A leucine on a β-strand sits at the centre of this site, within reach of two of the binder's loops and flanked by helices and a C-terminal tail. It belongs to the target, a GIY-YIG domain-containing protein from the Microgenomates group.

Target sequence: MSWYLYITRCADGSLYTGITKNLVRRIREHNTDNKLGAKSLRYRRPVALAYYESFATQSEAARREKSIKRWTRKYKLKLIEGFILKNSC

Starting nanobody: QVQLVESGGGVVQTGDSLMLSCTVSGHTSFRQVYGWFRQTPRKQREFVAAIYYIGGETIYGNSVKGRFTVSRDNAKNMVYLRMNSLKPEDTAVYFCAVLNNFWLDGTDPKNYDYWGQGTQVTVSS

Here is the predicted structure of the unmutated complex.
């Protein structure tokens, strides 16, 4: 069972970083569930998955999350751009 | 820019098994969901099954749960629907479809962006 670091792109163009064990469930929660989804994302729907990385442990994912949250928007967007190119056919 | 071609339909007997295939070509994305729907002439399209690109999660319509299995072969860009214990009421045209944004309701045909031409399945009594 993997842990994921993920970045979403919101309707207003803003970026959100989080971790989860289940990407599909978590992104759906952010878009549809006013209790389980992040409050900050409620008014920025749709929330689109833009990037993810897998890790063996929660601690590894959390360390990556903490690091990425300090990055500039420019660096996050470059990471996302590279990921989308690599993972689209 | 996604093209879908179903195959494997035919005429079978009640209780038989059949496997449908869907060749997916063109743009693919980790955000996609691959769905199977079916339609009879006098009814709207009914959700059958779907599989998510991320994690391979599957969902099934109530009328087929336990009898049908959806799967995907990423290397071949193929989606499959194995149909066991077929009944006359499973007779329909079966469609493969792609939903580009997995956070939308995958059971609602209106959310699907690309559709195949359909393949006929007929189950005789």
């Amino acid at each position: 069972m993997s842990w994921y670091l993920y970045i979403t792109r919101c309707a207003d163009g803003s970026l959100y970083t989080g971790i989860t064990k289940n990407l599909v469930r978590r992104i759906r929660e952010h878009n549809t569930d006013n209790k389980l989804g992040a409050k900050s994302l409620r008014y920025r729907r749709p929330v689109a998955l833009a990037y993810y990385e897998s890790f063996a442990t929660q601690s590894e994912a959390a360390r990556r999350e903490k690091s990425i949250k300090r990055w500039t928007r420019k660096y996050k967007l470059k990471l996302i751009e590279g990921f989308i190119l690599k993972n689209s056919c | 820019q996604v093209q879908l071609v179903e195959s494997g339909g035919g005429v079978v007997q009640t209780g038989d098994s059949l496997m449908l295939s869907c060749t997916v070509s063109g743009h693919t994305s980790f955000r996609q969901v691959y769905g199977w729907f079916r339609q009879t002439p006098r009814k709207q399209r009914e959700f059958v099954a779907a599989i998510y690109y991320i994690g391979g999660e599957t969902i099934y319509g109530n009328s087929v749960k336990g009898r049908f299995t959806v799967s995907r072969d990423n290397a071949k860009n193929m989606v499959y629907l194995r149909m066991n214990s077929l009944k006359p009421e499973d007779t329909a045209v079966y469609f493969c479809a792609v939903l580009n944004n997995f956070w939308l309701d995958g059971t609602d045909p209106k959310n699907y962006d690309y559709w195949g031409q359909g393949t006929q399945v007929t189950v005789s009594s």

All structures and binding changes here are computed, with nothing measured in a lab. Numbering is sequential along each chain, without an antibody scheme.

At the start, the binder's CDR1 sets F30 against target L49, A50, Y52 and F83, while R31 hydrogen bonds to the backbone of L49, and H27 and T28 to that of C89. CDR2 meets the target helix around V24 through binder Y52 and I54. CDR3 lays F102 and W103 between that helix and the strand. Each round mutates the parent, the best design so far, and is compared with it.

Round 1. Binder R31 hydrogen bonds to the backbone of target L49. How would R31->N change the interaction with the target?

Prediction: It would weaken it, so the parent stays. Asparagine keeps the bond and also packs against L49. However, binder H27 and T28 lose their hydrogen bonds to target C89, with T28 now resting against it instead. A looser hold on the tail may be the cost.

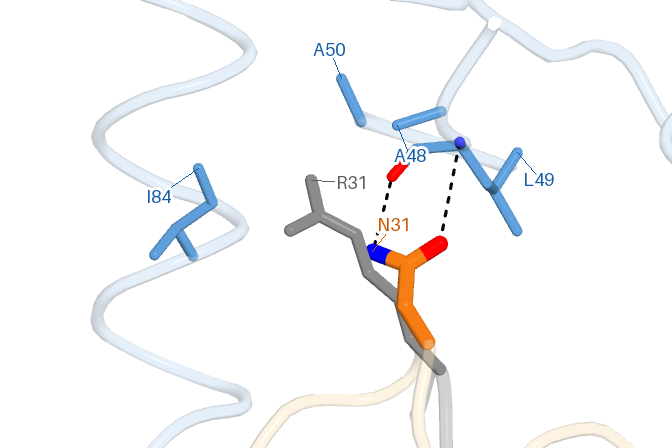
R31->N near target A48, L49, A50 and I84, with the old side chain gray, the new one orange and target residues blue. Throughout, dashed lines are the polar contacts of just the one model drawn; only those that persist from model to model count as bonds in the text.

Round 2. Binder S29 grazes target N87, binder Y52 lies against target V24 and hydrogen bonds to R28, and I59 in CDR2 makes no steady contact. Is S29->D + Y52->V + I59->P a neutral change as far as binding goes?

Prediction: No, it's beneficial, and all three mutations pass into the new parent. D29 gains a hydrogen bond to target S88, V52 keeps the V24 contact without the bond to R28, and P59 stays off the target. Aspartate, a good hydrogen bond acceptor, may secure the tail, but this round cannot divide the credit.

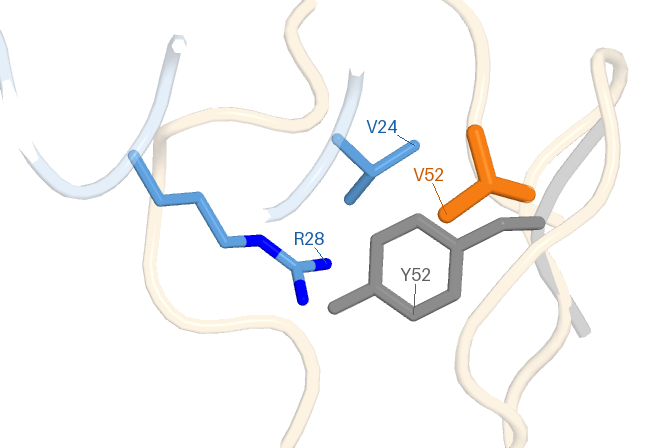
Y52->V beside target V24 and R28.

Round 3. Binder D105, in CDR3, has no lasting contact with the target. Compared with the parent, does the D105->L version have improved binding?

Prediction: No, binding declines sharply. Leucine makes no steady contact either, and binder D29 loses its bond to target S88. The local contacts don't explain this, though aspartate might help shape CDR3.

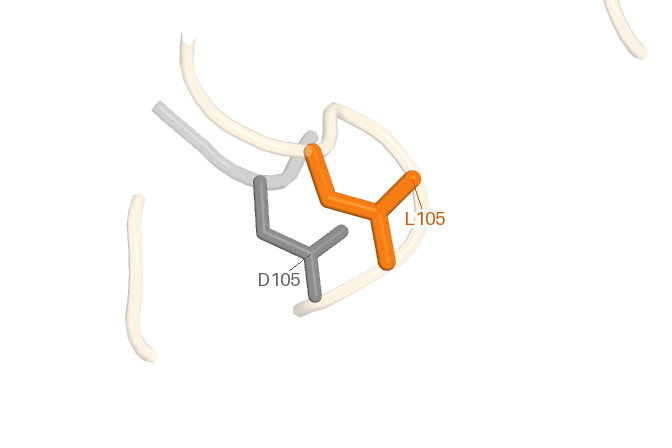
D105->L, with no target residue close enough to draw.

Round 4. Binder V52 rests on V24 of the target helix. What's the effect on binding of V52->Y, which restores the starting residue?

Prediction: Negative, and strongly so. Tyrosine still touches V24, but its earlier bond to target R28 does not return. Binder Y53 gains a hydrogen bond to target N87, binder I54 shifts from target V24 to L49, and a backbone bond to R28 passes from binder F102 to W103. Binder D29 also lets go of target S88. The bulky ring seems to reseat the binder, suggesting that compact valine fits this parent better.

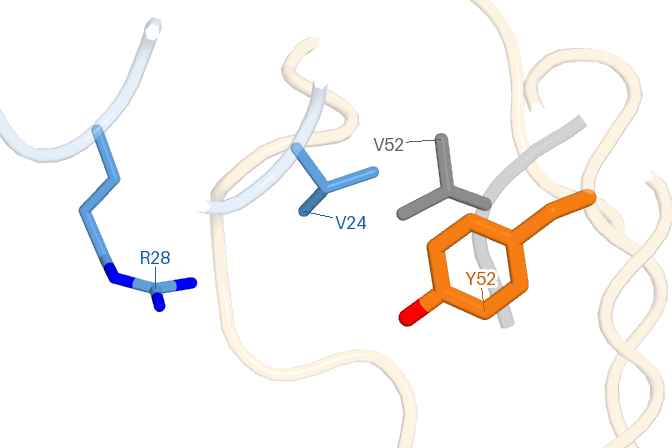
V52->Y beside target V24 and R28.

Round 5. Binder D29 bonds to target S88, and V52 touches target V24. Binder F102 covers target V24, I27 and L49, with a backbone hydrogen bond to R28. How would D29->S + V52->Y + F102->L change the interaction?

Prediction: It would weaken it greatly. The binder has no reliable placement, so new contacts cannot be read. Leucine may fill the hydrophobic patch less fully than phenylalanine, but V52->Y is already costly alone.

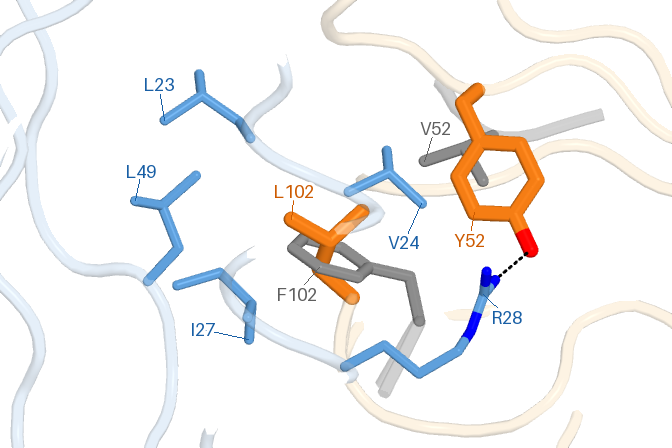
F102->L and V52->Y with target L23, V24, I27, R28 and L49.

Round 6. Binder D29 and R31 hydrogen bond to target S88 and the L49 backbone respectively, while V52 meets target V24. Is D29->S + R31->D + V52->Y neutral for binding?

Prediction: No, it's highly detrimental, and how the partners meet becomes uncertain. An aspartate side chain cannot donate a hydrogen bond to a backbone carbonyl as arginine can. That may matter, although the two accompanying reversions obscure its share.

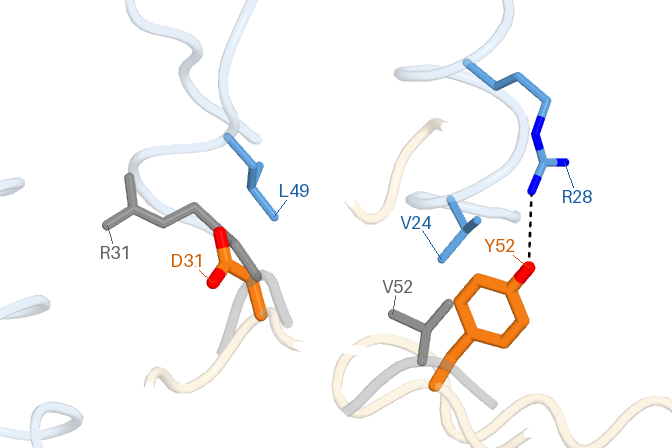
V52->Y and R31->D with target V24, R28 and L49.

Round 7. Binder T28 pairs backbone to backbone with target C89, D29 bonds to target S88, and F102 lies across target V24, I27 and L49. Does T28->I + D29->W + F102->L bind better than the parent?

Prediction: No, binding falls steeply, and no dependable arrangement emerges. Tryptophan puts a large ring where a small carboxylate meets the tail, and leucine removes an aromatic face from the centre. Either could contribute, as could the change at 28.

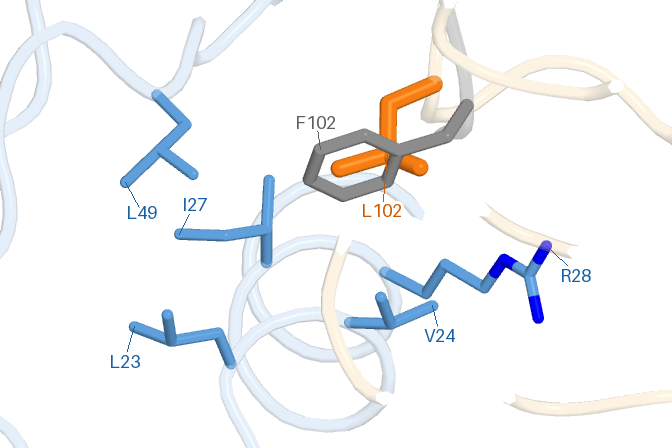
F102->L, overlaid on the parent's pose, with target L23, V24, I27, R28 and L49.

Round 8. Binder R31 bonds to the target's L49 backbone, V52 touches target V24, and W103 spreads over target I27, R28, N31 and A48. What's the effect of R31->N + V52->R + W103->V on binding?

Prediction: Strongly negative, with the binder's position left in doubt. Valine probably cannot span helix and strand as tryptophan does, and arginine at 52 would bring positive charge near target R28. These effects cannot be separated here.

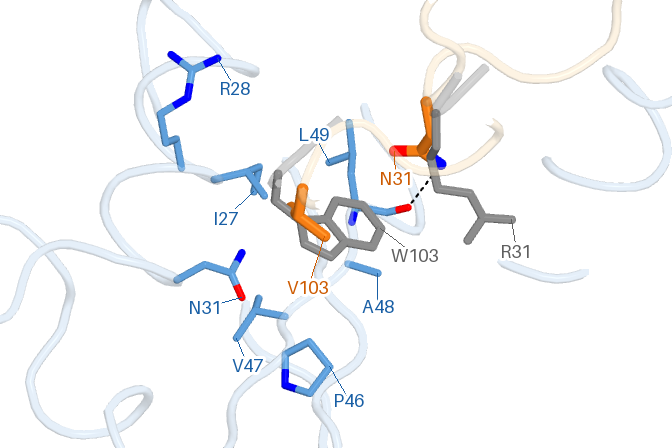
W103->V and R31->N with target I27, R28, N31 and P46 through L49.

Round 9. Binder T28 and D29 hold the target's tail at C89 and S88, while F30 nestles among target L49, A50, Y52, F83 and N87. How would T28->V + D29->E + F30->R change the interaction?

Prediction: It would weaken it severely, leaving no trustworthy contacts to inspect. Placing arginine's charge in a mostly hydrophobic patch is a plausible cause, though the two neighbouring mutations may share the blame.

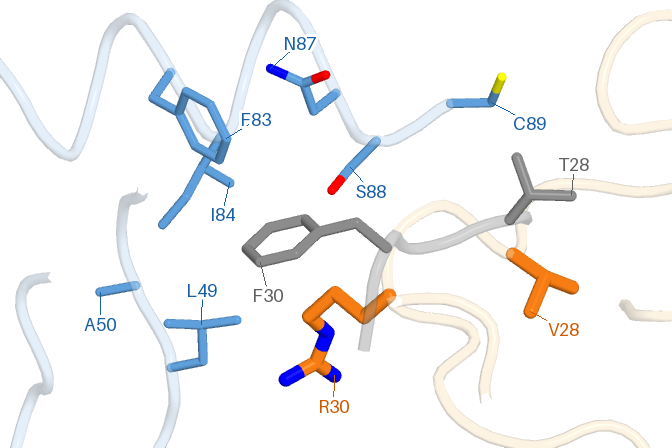
F30->R and T28->V, overlaid on the parent's pose, with target residues including L49, A50, F83, N87 and C89.

Round 10. Binder V52 makes a nonpolar contact with target V24, close to R28. Is V52->E a neutral change for binding?

Prediction: No, it's very detrimental, and the complex has no convincing geometry. Glutamate might look like a partner for R28, but the result suggests that a charge sits poorly against V24. Together with round 4, this points to a small hydrophobic side chain here.

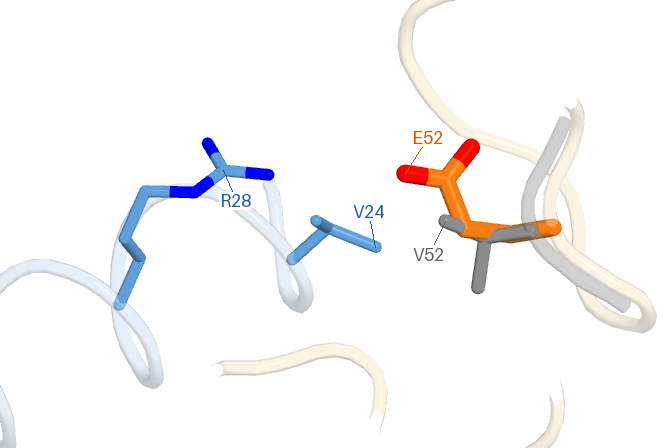
V52->E beside target V24 and R28.

Round 11. Binder D29 bonds to target S88, while F30 and F102 both press on target L49 and the hydrophobic residues around it. Does D29->G + F30->M + F102->S improve on the parent's binding?

Prediction: No, binding drops a long way, and the binder cannot be placed with confidence. Losing both rings probably strips away much of the nonpolar packing, and glycine may loosen CDR1. No single mutation can be held responsible.

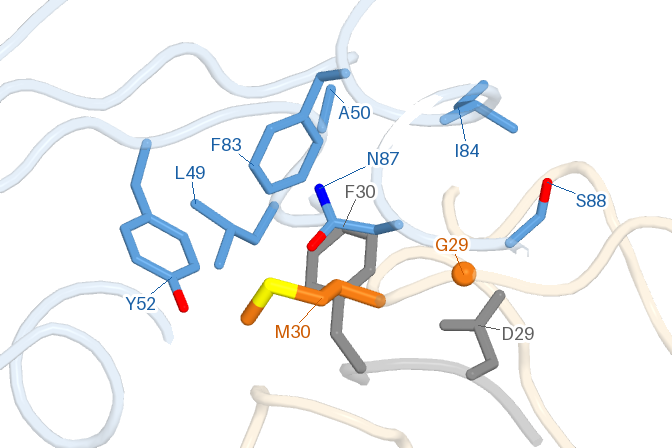
F30->M and D29->G with target residues including L49, A50, Y52, F83, N87 and S88.

Round 12. Binder W103 bridges the target's helix, at I27, R28 and N31, and its strand, at A48. What's the effect of W103->R on binding?

Prediction: Negative, by a wide margin, with no clear binding mode. Arginine is long but lacks the broad indole surface, and it would add positive charge near target R28. Because this is the only mutation, the loss can be traced to position 103.

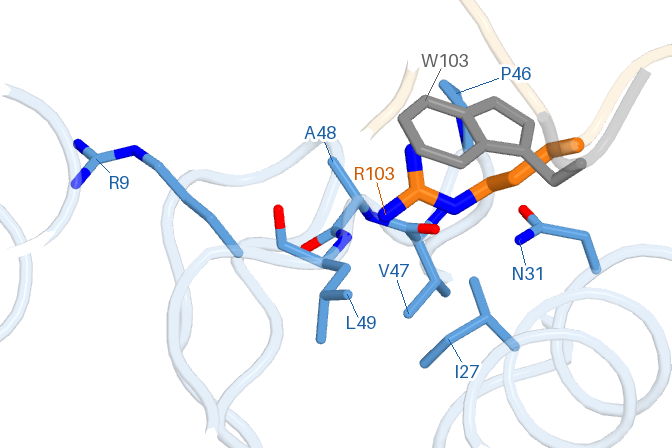
W103->R, overlaid on the parent's pose, with target R9, I27, N31 and P46 through L49.

Round 13. Binder D29, R31 and V52 engage target S88, the L49 backbone and V24, respectively. How would D29->S + R31->N + V52->Y change the interaction?

Prediction: It would weaken it substantially. Serine makes no steady contact, asparagine both bonds to and packs against L49, and tyrosine touches V24. Binder F30 loses contact with target Y52, and binder H27 and T28 lose their bonds to target C89. As in round 1, asparagine at 31 comes with a looser tail, which may account for part of the decline.

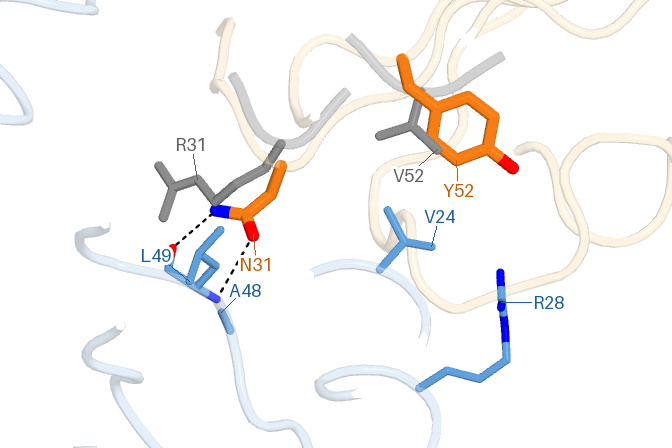
R31->N and V52->Y with target V24, R28, A48 and L49.

Round 14. Binder D29 hydrogen bonds to S88 in the target's tail. Is D29->S, on its own, neutral for binding?

Prediction: No, it's strongly detrimental, and the docking becomes unreliable. Serine can form hydrogen bonds, but it is shorter and uncharged, and may not hold S88. This reversion indicates that the gain in round 2 depends on aspartate, since V52 and P59 do not sustain it alone.

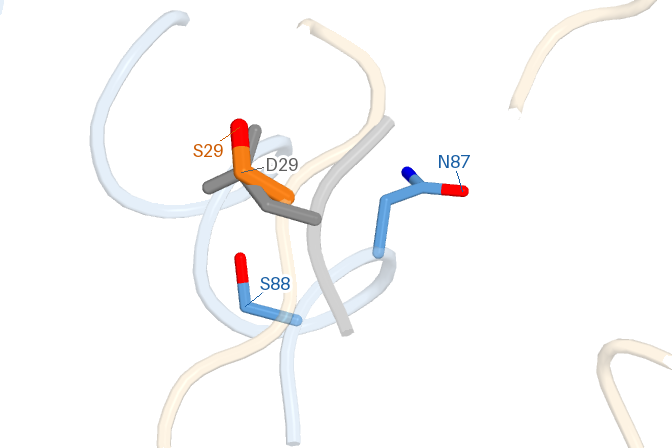
D29->S beside target N87 and S88.

Round 15. Binder T28 shares a backbone bond with target C89, G55 in CDR2 just brushes target V24, and F102 sits on target V24, I27 and L49. Does T28->E + G55->S + F102->W bind better than the parent?

Prediction: No, binding is much poorer, and the interface is too uncertain to describe. Tryptophan may be too large for phenylalanine's space, glutamate may be repelled by the target's C-terminus, or serine may strain CDR2. The round isolates none of these.

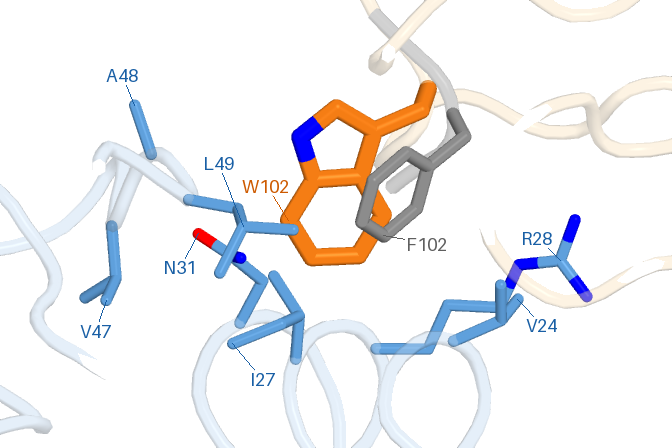
F102->W, overlaid on the parent's pose, with target V24, I27, R28, N31 and V47 through L49.

Round 16. Binder L104 follows F102 and W103 in CDR3 and has no lasting contact with the target. What's the effect of L104->I on binding?

Prediction: Positive, and the mutation is kept. Isoleucine makes no steady contact either, so the contacts don't explain the gain. Its β-branched side chain might steady the loop that presents the two aromatic rings.

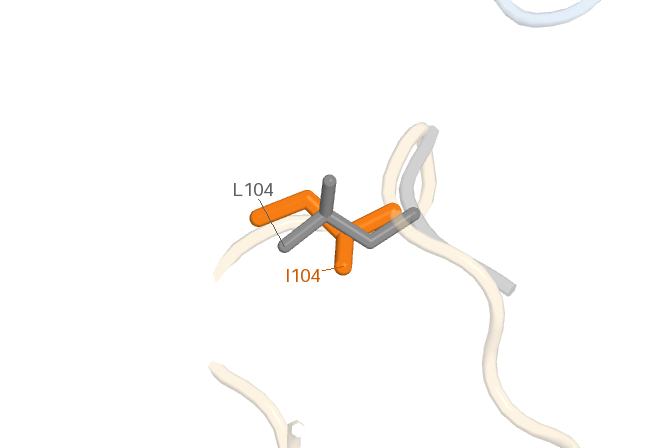
L104->I, with no target residue close enough to draw.

The best design overall carries S29->D + Y52->V + I59->P + L104->I. It is predicted to bind far better than the starting nanobody, and its interface is modelled with confidence.

Final sequence: QVQLVESGGGVVQTGDSLMLSCTVSGHTDFRQVYGWFRQTPRKQREFVAAIVYIGGETPYGNSVKGRFTVSRDNAKNMVYLRMNSLKPEDTAVYFCAVLNNFWIDGTDPKNYDYWGQGTQVTVSS

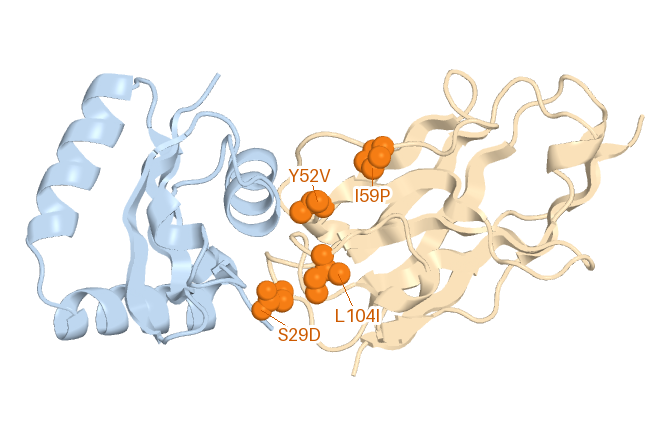
The whole final complex, with the target pale blue, the binder pale orange and side chains that differ from the start as orange spheres.

For this target, the predictions favor a binder that covers the hydrophobic surface around L49 while holding the C-terminal tail. Three binder aromatics supply the cover: F30 against target L49, A50, Y52, F83 and N87, F102 against target V24, I27 and L49, and W103 against target I27, N31, A48 and L49. The evidence is most direct for W103, since the phenylalanines change only alongside other mutations.

At the tail, the predictions favor aspartate at binder 29 to bond with target S88, while binder H27 and T28 hold the C89 backbone. Arginine is preferred to asparagine at binder 31, facing the L49 backbone. Against target V24, they favor small, hydrophobic valine at binder 52, with I54 packing alongside. Just off the interface, isoleucine at binder 104 and aspartate at 105 each fare better than leucine, while the contribution of P59 remains untested alone.

The changes to avoid, on these predictions, are a bulky ring or a charge at binder 52, serine at 29, arginine at 103, leucine at 105, and combinations that replace the central aromatics or release the target's tail.